How does a protein grip a helical surface where greasy side chains lie right beside charged ones? Nonpolar groups gain from being covered, while charges pay for losing water unless they find a partner. That is the problem posed by our target, a Spo0E-like sporulation regulatory protein from Listeria, and our binder is a nanobody. Every structure and every effect on binding here is a computational prediction, with nothing measured.

Target sequence: MISERQKLLNSIYQQLATVRTHSERYAENVSEKMLNASNKELELILGDVISYQLDYERKMENHPPRRRGDYDYR

Starting nanobody: QVQLVESGGGLVQAGASLRLSCAASGSTSDLRILYAGWYRQAPGKQRELVAAIRSYKDKTNYADSVKGRFTISRDRAKNMVYLQMNSLKPEDTAVYYCNFYYLRSGILEESWGQGTQVTVSS

Folding the sequences together gives this model.
């Protein structure tokens, strides 16, 4: 059986895989916060990562990168 | 996955107010909403974010076009999310969709509602 904590960690890592493609420093900072986070803190982190990715997607729709490699617009 | 149901849409005149509701149906006793968003889509246009609320301190953000007129809020006990729309304009005419990211039994899920029509006549 997968623990509650491991389920939260897996969900965050899954979301971070996409975020890391365009925001490596942010993803590293999240990974550091996860090391000592409680389960409540992991829930908050997961919500923040979801919001971060959705905000990024909205920004890319309005302000696409001018050159390849700055952001992964997809 | 839970089903989301929007309500409160309709036809109103410019300057009027409407309040949209989004309810999660089914077994929701262990459901914790992490993010909720209202989106809208007018015919021939891309879907756009209107308002979002995060579980962290119920922090909100809004599209520039609705800031100051629309307010997103939630009722944590009922797992409901609302959009108060004041000073409605014809440009607000669209189908409005709610979107939740939530934990159910510790697993992250996403759900969308089927949408509710808002039509604002001049």
């Amino acid at each position: 059986m997968i623990s509650e904590r491991q389920k939260l960690l897996n969900s965050i890592y899954q979301q971070l895989a996409t975020v890391r493609t365009h925001s490596e420093r942010y993803a590293e900072n999240v990974s550091e916060k996860m090391l000592n986070a409680s389960n409540k803190e992991l829930e908050l982190i997961l919500g923040d990562v979801i919001s971060y990715q959705l905000d990024y997607e909205r920004k890319m729709e309005n302000h696409p990168p001018r050159r390849r490699g700055d952001y992964d617009y997809r | 996955q839970v089903q989301l149901v929007e309500s409160g849409g309709g036809l109103v005149q410019a300057g009027a107010s409407l309040r949209l509701s989004c309810a999660a149906s089914g077994s929701t006793s262990d459901l914790r909403i992490l993010y909720a968003g209202w989106y809208r889509q007018a015919p021939g246009k891309q879907r756009e974010l209107v308002a979002a609320i995060r579980s962290y301190k119920d922090k909100t953000n809004y599209a520039d076009s609705v800031k100051g007129r629309f307010t997103i809020s939630r009722d944590r006990a009922k797992n409901m999310v609302y959009l108060q729309m004041n000073s409605l304009k014809p440009e607000d005419t669209a189908v409005y969709y709610c979107n939740f990211y939530y934990l159910r039994s510790g697993i992250l899920e996403e759900s969308w509602g089927q949408g509710t029509q808002v039509t604002v006549s001049s």

Numbering runs sequentially along each chain, without an antibody scheme. Edits are always in the binder, and each variant is compared with the parent sequence, meaning the best design so far.

Q: Binder Leu34, in CDR1, rests on target Leu46, and Tyr101, in CDR3, covers target Ile50 and Leu54. Following Leu34Gln + Tyr101Leu, how does predicted binding compare with the parent's?

A: It is far worse, and the parent stays. The model cannot place this variant reliably. Making one side chain polar and shrinking the other probably leaves the target's nonpolar patch poorly covered, though we cannot divide the blame.

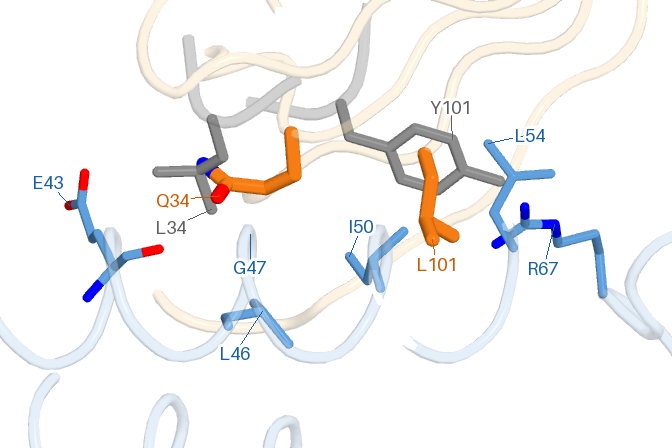
Leu34Gln + Tyr101Leu near target Leu46, Ile50 and Leu54, with old side chains gray, new ones orange and target residues blue. Dashes in these pictures mark polar contacts in a single prediction; some don't hold up in repeat predictions, and the text doesn't count them.

Q: In CDR3, Ser105 makes a backbone hydrogen bond to target Lys7, while Leu108 lies against target Gln15, Leu46 and Ile50. With Ser105Arg + Leu108Tyr, would the modelled complex be more or less stable?

A: Much less stable, so neither edit is kept. No trustworthy arrangement emerges. Tyrosine may be too bulky for the leucine's place, and arginine may put unwelcome positive charge near Lys7.

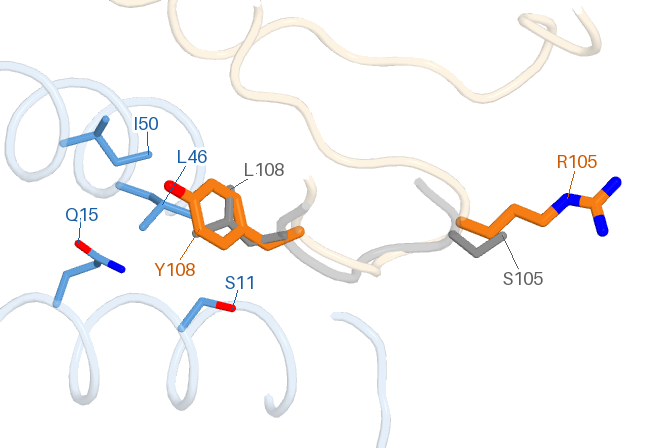
Ser105Arg + Leu108Tyr, with target Ser11, Gln15, Leu46 and Ile50.

Q: Arg54, in CDR2, leans on and hydrogen-bonds to target Ser51 and forms a salt bridge with target Asp55. Ser105 has its backbone bond to Lys7. If the binder carried Arg54His + Ser105Tyr, would predicted binding get stronger?

A: No, it would stay about the same, and the parent stands. His54 keeps the Ser51 contacts but loses the salt bridge, which suggests that bridge is dispensable. Tyr105 retains the backbone bond, which needs no particular side chain. Elsewhere, binder Leu34 reaches target Glu43, and binder Tyr35 leaves Ile50.

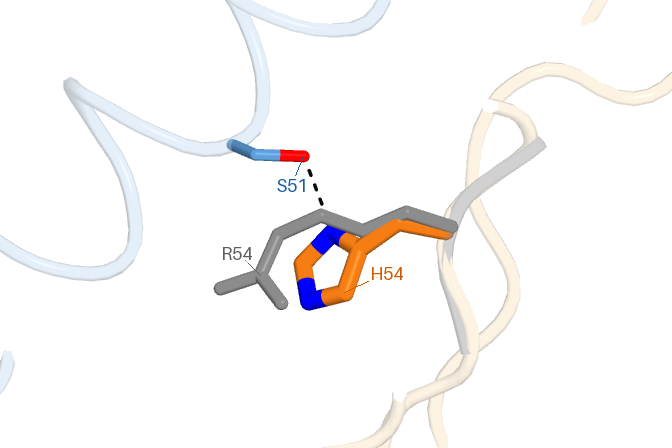
Arg54His beside target Ser51, with the old binder laid onto the new pose.

Q: Arg54 again holds target Ser51 and Asp55, while Gly106, in CDR3, only grazes target Glu4 and Lys7. In which direction does Arg54Asn + Gly106Ser push predicted binding?

A: Upward, and this variant becomes the parent. Asn54 keeps just the hydrogen bond to Ser51, and binder Asn61 now hydrogen-bonds to Asp55. Ser106 settles against Glu4 and Lys7 and hydrogen-bonds to Glu4, although Ser105 loses its backbone bond. Serine may help by adding a polar contact and steadying the loop, but either edit could supply the gain.

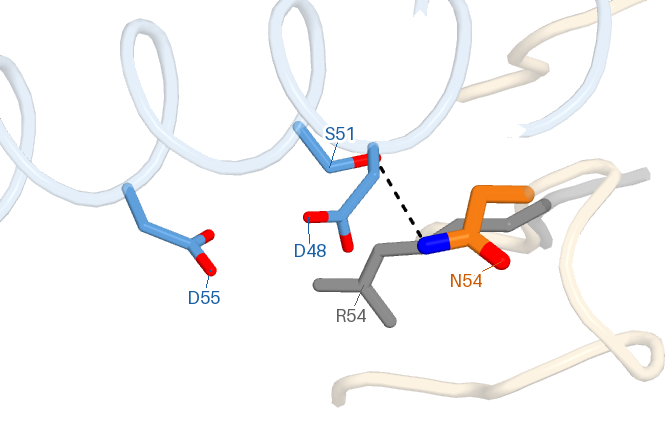
Arg54Asn, with target Asp48, Ser51 and Asp55.

Q: Asn54 hydrogen-bonds to target Ser51, and its CDR2 neighbor Tyr56 now hardly reaches target Leu44. After Asn54Gln + Tyr56Leu, how does the binder compare with its parent?

A: It is predicted to bind better, and both edits carry forward. Gln54, one carbon longer, hydrogen-bonds to target Asp48 while resting on Ser51. Leu56 fits against target Glu43 and Leu44. Binder Lys57 also gains a salt bridge to Asp48, and Ile107 gains contact with Lys7. Together the edits seem to seat CDR2 more closely on the helix.

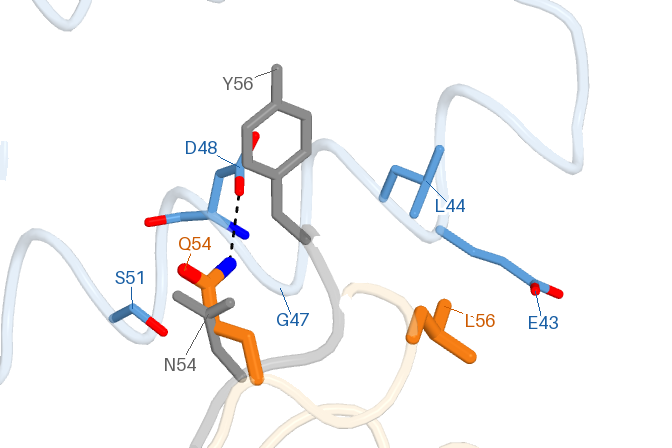
Asn54Gln + Tyr56Leu, with target Glu43, Leu44, Asp48 and Ser51.

Q: Tyr35, in CDR1, covers target Ile50 and Leu54, and Lys57, in CDR2, pairs with target Asp48. If Tyr35Trp + Lys57Arg went in, would the modelled complex gain or lose stability?

A: It would gain, giving us a new parent. Trp35 keeps Ile50 and Leu54 and extends over Ser51. Arg57 keeps the salt bridge and also lies along Leu44. Each edit preserves the old chemistry while covering more surface, which plausibly explains their joint benefit.

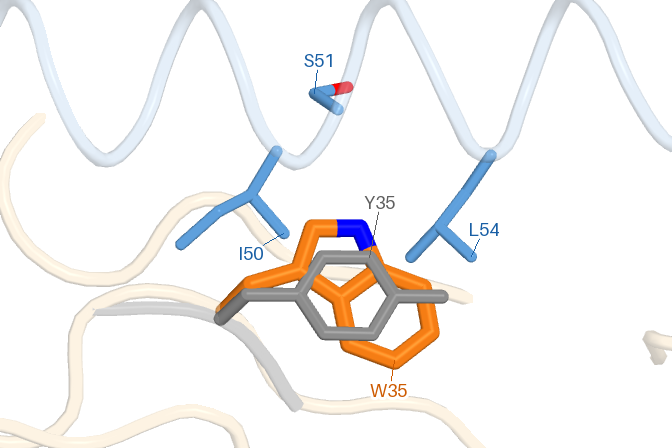
Tyr35Trp, with target Ile50, Ser51 and Leu54.

Q: Tyr101 sits on target Ile50 and Leu54, and Leu103, also in CDR3, touches target Leu8 and Glu43. Would Tyr101Phe + Leu103Ser strengthen predicted binding?

A: No, it would weaken greatly, and the parent is retained. The model finds no convincing way to dock it. Phenylalanine keeps the ring, so the more obvious suspect is serine, small and polar, withdrawing cover from Leu8. The missing tyrosine hydroxyl could matter too.

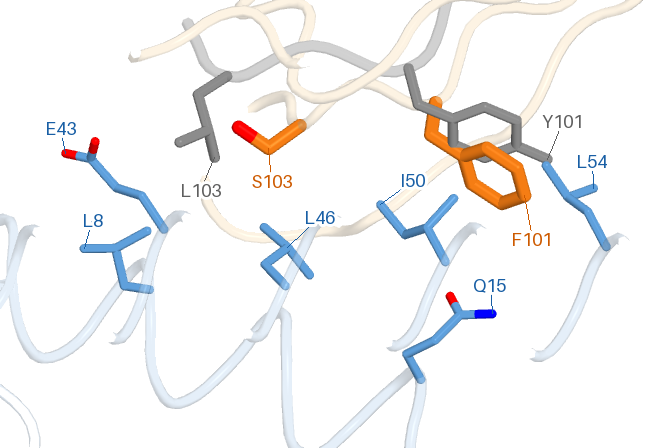
Tyr101Phe + Leu103Ser, with target Leu8, Glu43, Ile50 and Leu54.

Q: Leu34 contacts target Leu46, while Arg57 holds target Leu44 and Asp48. Which way does Leu34Phe + Arg57Ser move predicted binding?

A: Sharply downward, and we discard both edits. The variant's placement is too uncertain to read contacts from. Serine has neither arginine's charge nor its reach, and a rigid phenyl ring may crowd the space where leucine fits.

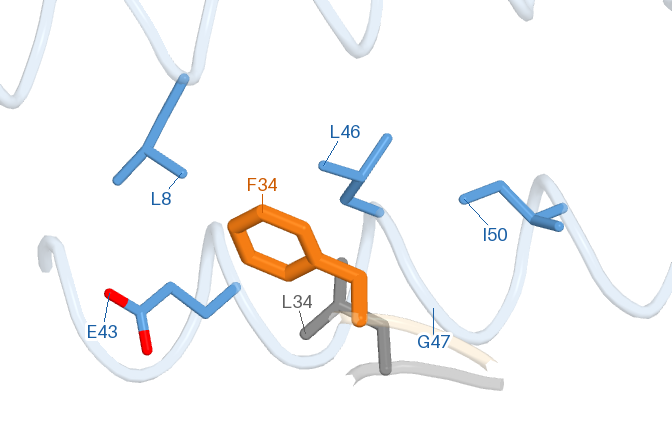
Leu34Phe, with target Leu8, Glu43, Leu46 and Ile50.

Q: Leu56 lies against target Glu43 and Leu44, and Leu103 against target Leu8 and Glu43. Following Leu56Glu + Leu103Gln, how does the binder measure up to the parent?

A: It is predicted to bind far worse, so the parent holds. No dependable complex is modelled. Both edits put polar groups where leucine met leucine, and Glu56 would bring negative charge close to Glu43, a likely source of repulsion.

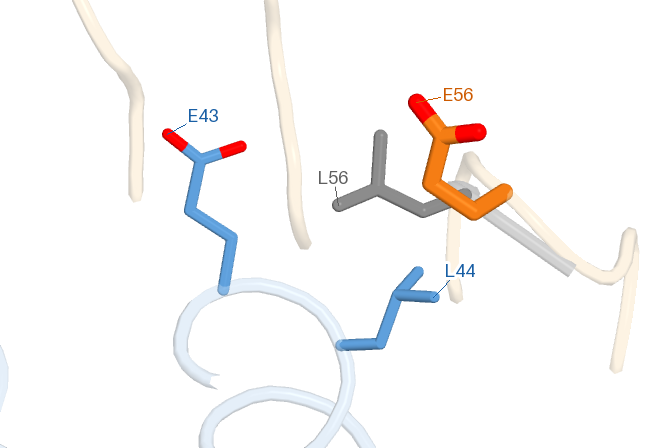
Leu56Glu beside target Glu43 and Leu44.

Q: Arg57 spans target Leu44 and Asp48, and Leu108 meets target Gln15, Leu46 and Ile50. Would Arg57Leu + Leu108Thr make the predicted complex more or less stable?

A: Far less stable, and the parent is unchanged. Again the model cannot settle on a binding position. Leucine at 57 might still cover Leu44 but cannot pair with Asp48, and threonine is probably too short and polar to stand in for Leu108.

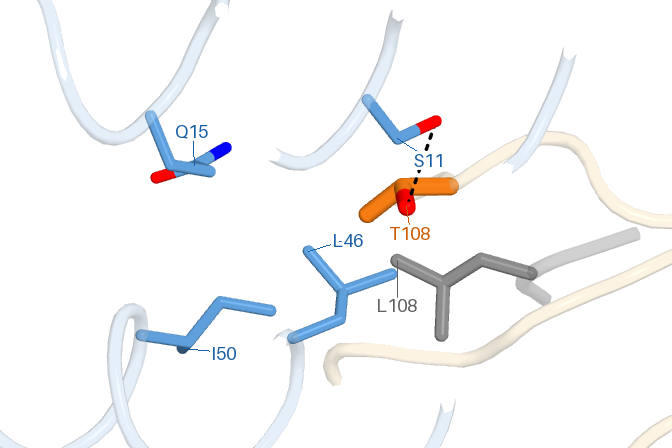
Leu108Thr, with target Ser11, Gln15, Leu46 and Ile50.

Q: Asp30, in CDR1, makes no lasting contact with the target, and Ser105 now just brushes target Lys7. If the binder carried Asp30Gly + Ser105Asp, would we expect stronger binding?

A: No, predicted binding stays about level, and the edits are not adopted. Gly30 remains out of contact, and Asp105 only skims Lys7, forming no salt bridge. A nearby opposite charge seems to offer little unless the two groups actually meet.

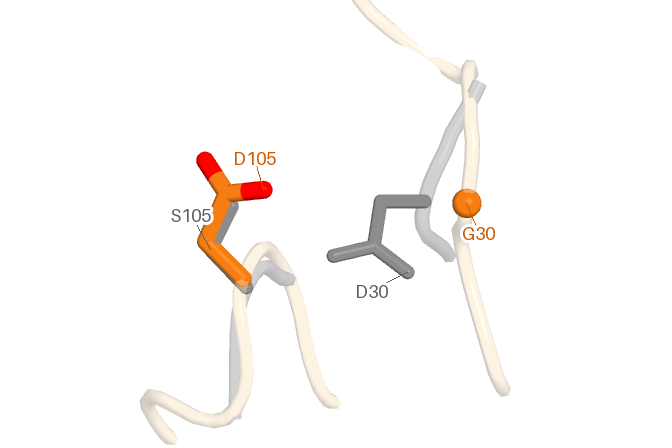
Asp30Gly + Ser105Asp, with no target residue close enough to be drawn.

Q: Ser105 is at the fringe of target Lys7, while Leu108 nestles among target Gln15, Leu46 and Ile50. In which direction does Ser105Pro + Leu108Thr take predicted binding?

A: Steeply downward, so we keep the parent. The docking is unreliable. Position 105 has tolerated tyrosine and aspartate, whereas Leu108Thr now appears in two large losses, making it the likelier cause. Still, proline constrains the backbone and could distort the loop on its own.

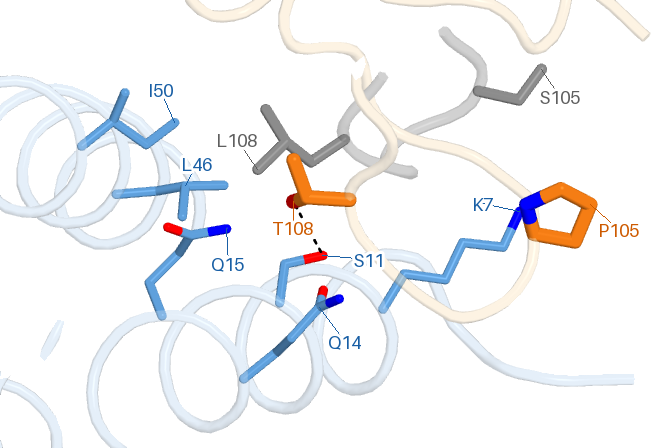
Ser105Pro + Leu108Thr, with target Lys7, Gln15, Leu46 and Ile50.

Q: Ile107, in CDR3, rests against target Lys7, and Leu108 against target Gln15, Leu46 and Ile50. Following Ile107Phe + Leu108Ile, how does modelled binding compare with the parent's?

A: It is much worse, and the variant is dropped. Phe107 still contacts Lys7, and Ile108 keeps Leu46 and Ile50 but loses Gln15. That small change does not readily explain so large a fall. Isoleucine branches closer to the backbone than leucine, so shape may matter here as well as greasiness.

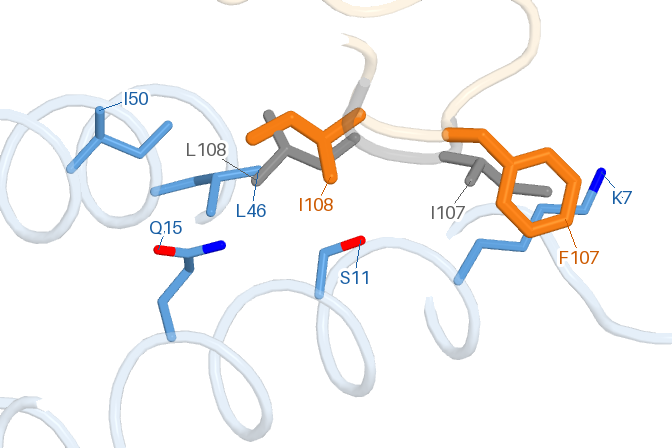
Ile107Phe + Leu108Ile, with target Lys7, Gln15, Leu46 and Ile50.

Q: Take the same pair, Ile107 on target Lys7 and Leu108 on target Gln15, Leu46 and Ile50. With Ile107Asn + Leu108Lys, would the computed complex be more or less stable?

A: Much less stable, and the parent remains. Asn107 nearly loses Lys7, and Lys108 reaches Gln15 and Leu46 but no longer Ile50. Binder Asn61 gains a hydrogen bond to target Asp55, apparently too little to offset lost nonpolar contact and a charge placed beside Leu46.

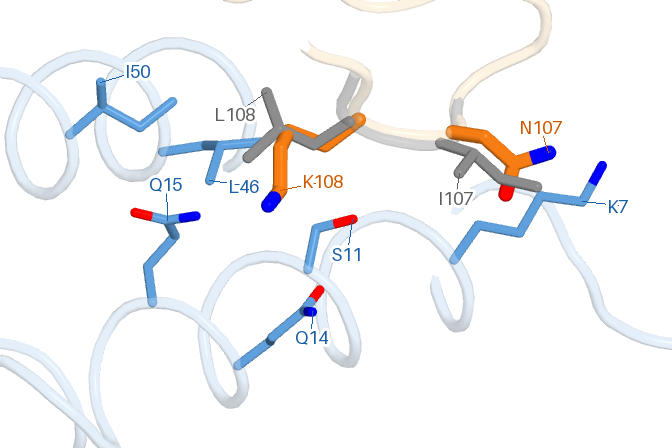
Ile107Asn + Leu108Lys, with target Lys7, Gln15, Leu46 and Ile50.

Q: Arg32, in CDR1, lies against target Glu43 and forms a salt bridge with it, while Tyr101 covers target Ile50 and Leu54. Would Arg32Phe + Tyr101Asn make predicted binding stronger?

A: No, it would become far weaker, and neither edit survives. The model offers no credible placement. These edits put a nonpolar ring by an acid and a small amide by nonpolar residues, and either mismatch could be responsible.

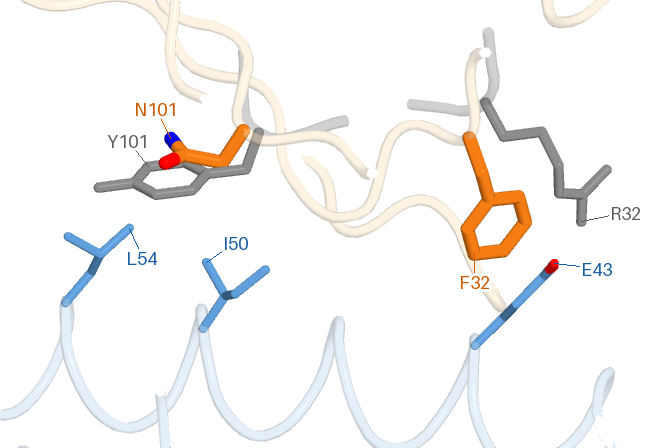
Arg32Phe + Tyr101Asn, with target Glu43, Ile50 and Leu54, the variant laid onto the earlier design's pose.

Q: Gln54 hydrogen-bonds to target Asp48 and touches target Ser51, and Tyr101 lies over target Ile50 and Leu54. Where does Gln54Tyr + Tyr101Leu push predicted binding?

A: Far downward, leaving the parent in place. Tyr54 stays on Ser51 but trades the Asp48 bond for one to Asp55. Leu101 scarcely reaches Ile50 and Leu54, and binder Trp35 slips off Ser51. Thinner cover over the nonpolar patch is a likely cause, though the change at 54 may contribute.

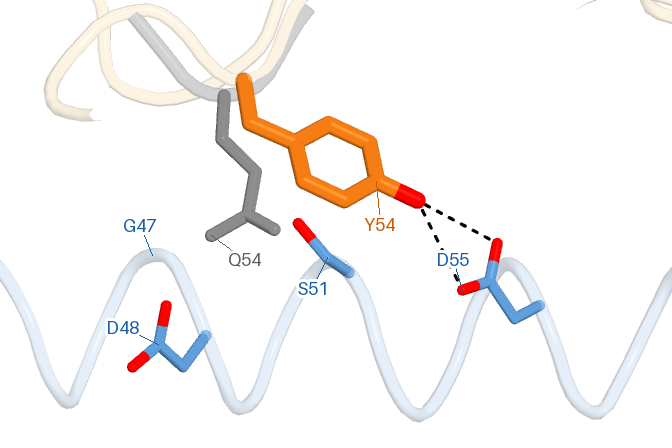
Gln54Tyr, with target Asp48, Ser51 and Asp55.

The best design overall differs from the start by Tyr35Trp + Arg54Gln + Tyr56Leu + Lys57Arg + Gly106Ser. It is predicted to bind far better than the starting nanobody, with a confidently modelled interface.

Final sequence: QVQLVESGGGLVQAGASLRLSCAASGSTSDLRILWAGWYRQAPGKQRELVAAIQSLRDKTNYADSVKGRFTISRDRAKNMVYLQMNSLKPEDTAVYYCNFYYLRSSILEESWGQGTQVTVSS

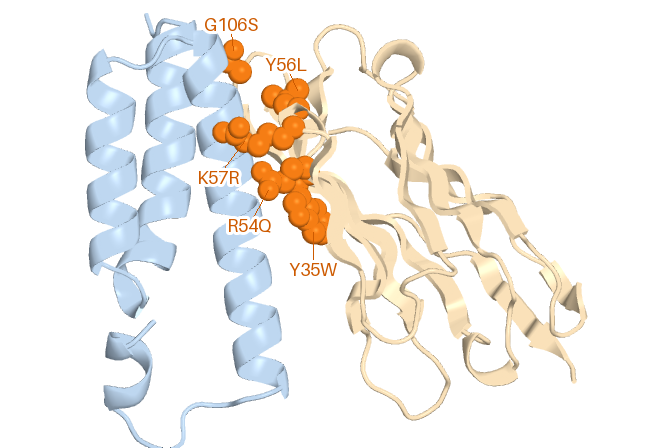
The whole final complex, with the target pale blue, the binder pale orange and side chains that differ from the start as orange spheres.

So what does this target want? The predictions favor close nonpolar cover at the center: large aromatics at binder positions 35 and 101 over target Ile50 and Leu54, and leucines at 34, 56, 103 and 108 against target Leu46, Leu44, Leu8 and Ile50. Every variant replacing Tyr101 or Leu108 fares far worse in the predictions, although each carries a second edit.

Around that center, they favor arginines at binder positions 32 and 57 for target Glu43 and Asp48, glutamine at 54 reaching Asp48, and Ser106 and Ile107 against the helix bearing target Glu4 and Lys7. Binder positions 30 and 105 look more forgiving, though arginine and proline at 105 remain in doubt. The predictions argue against shrinking the central side chains, making them polar or charged, removing the partners of Glu43 and Asp48, or assuming that any greasy residue can replace a well-fitted leucine.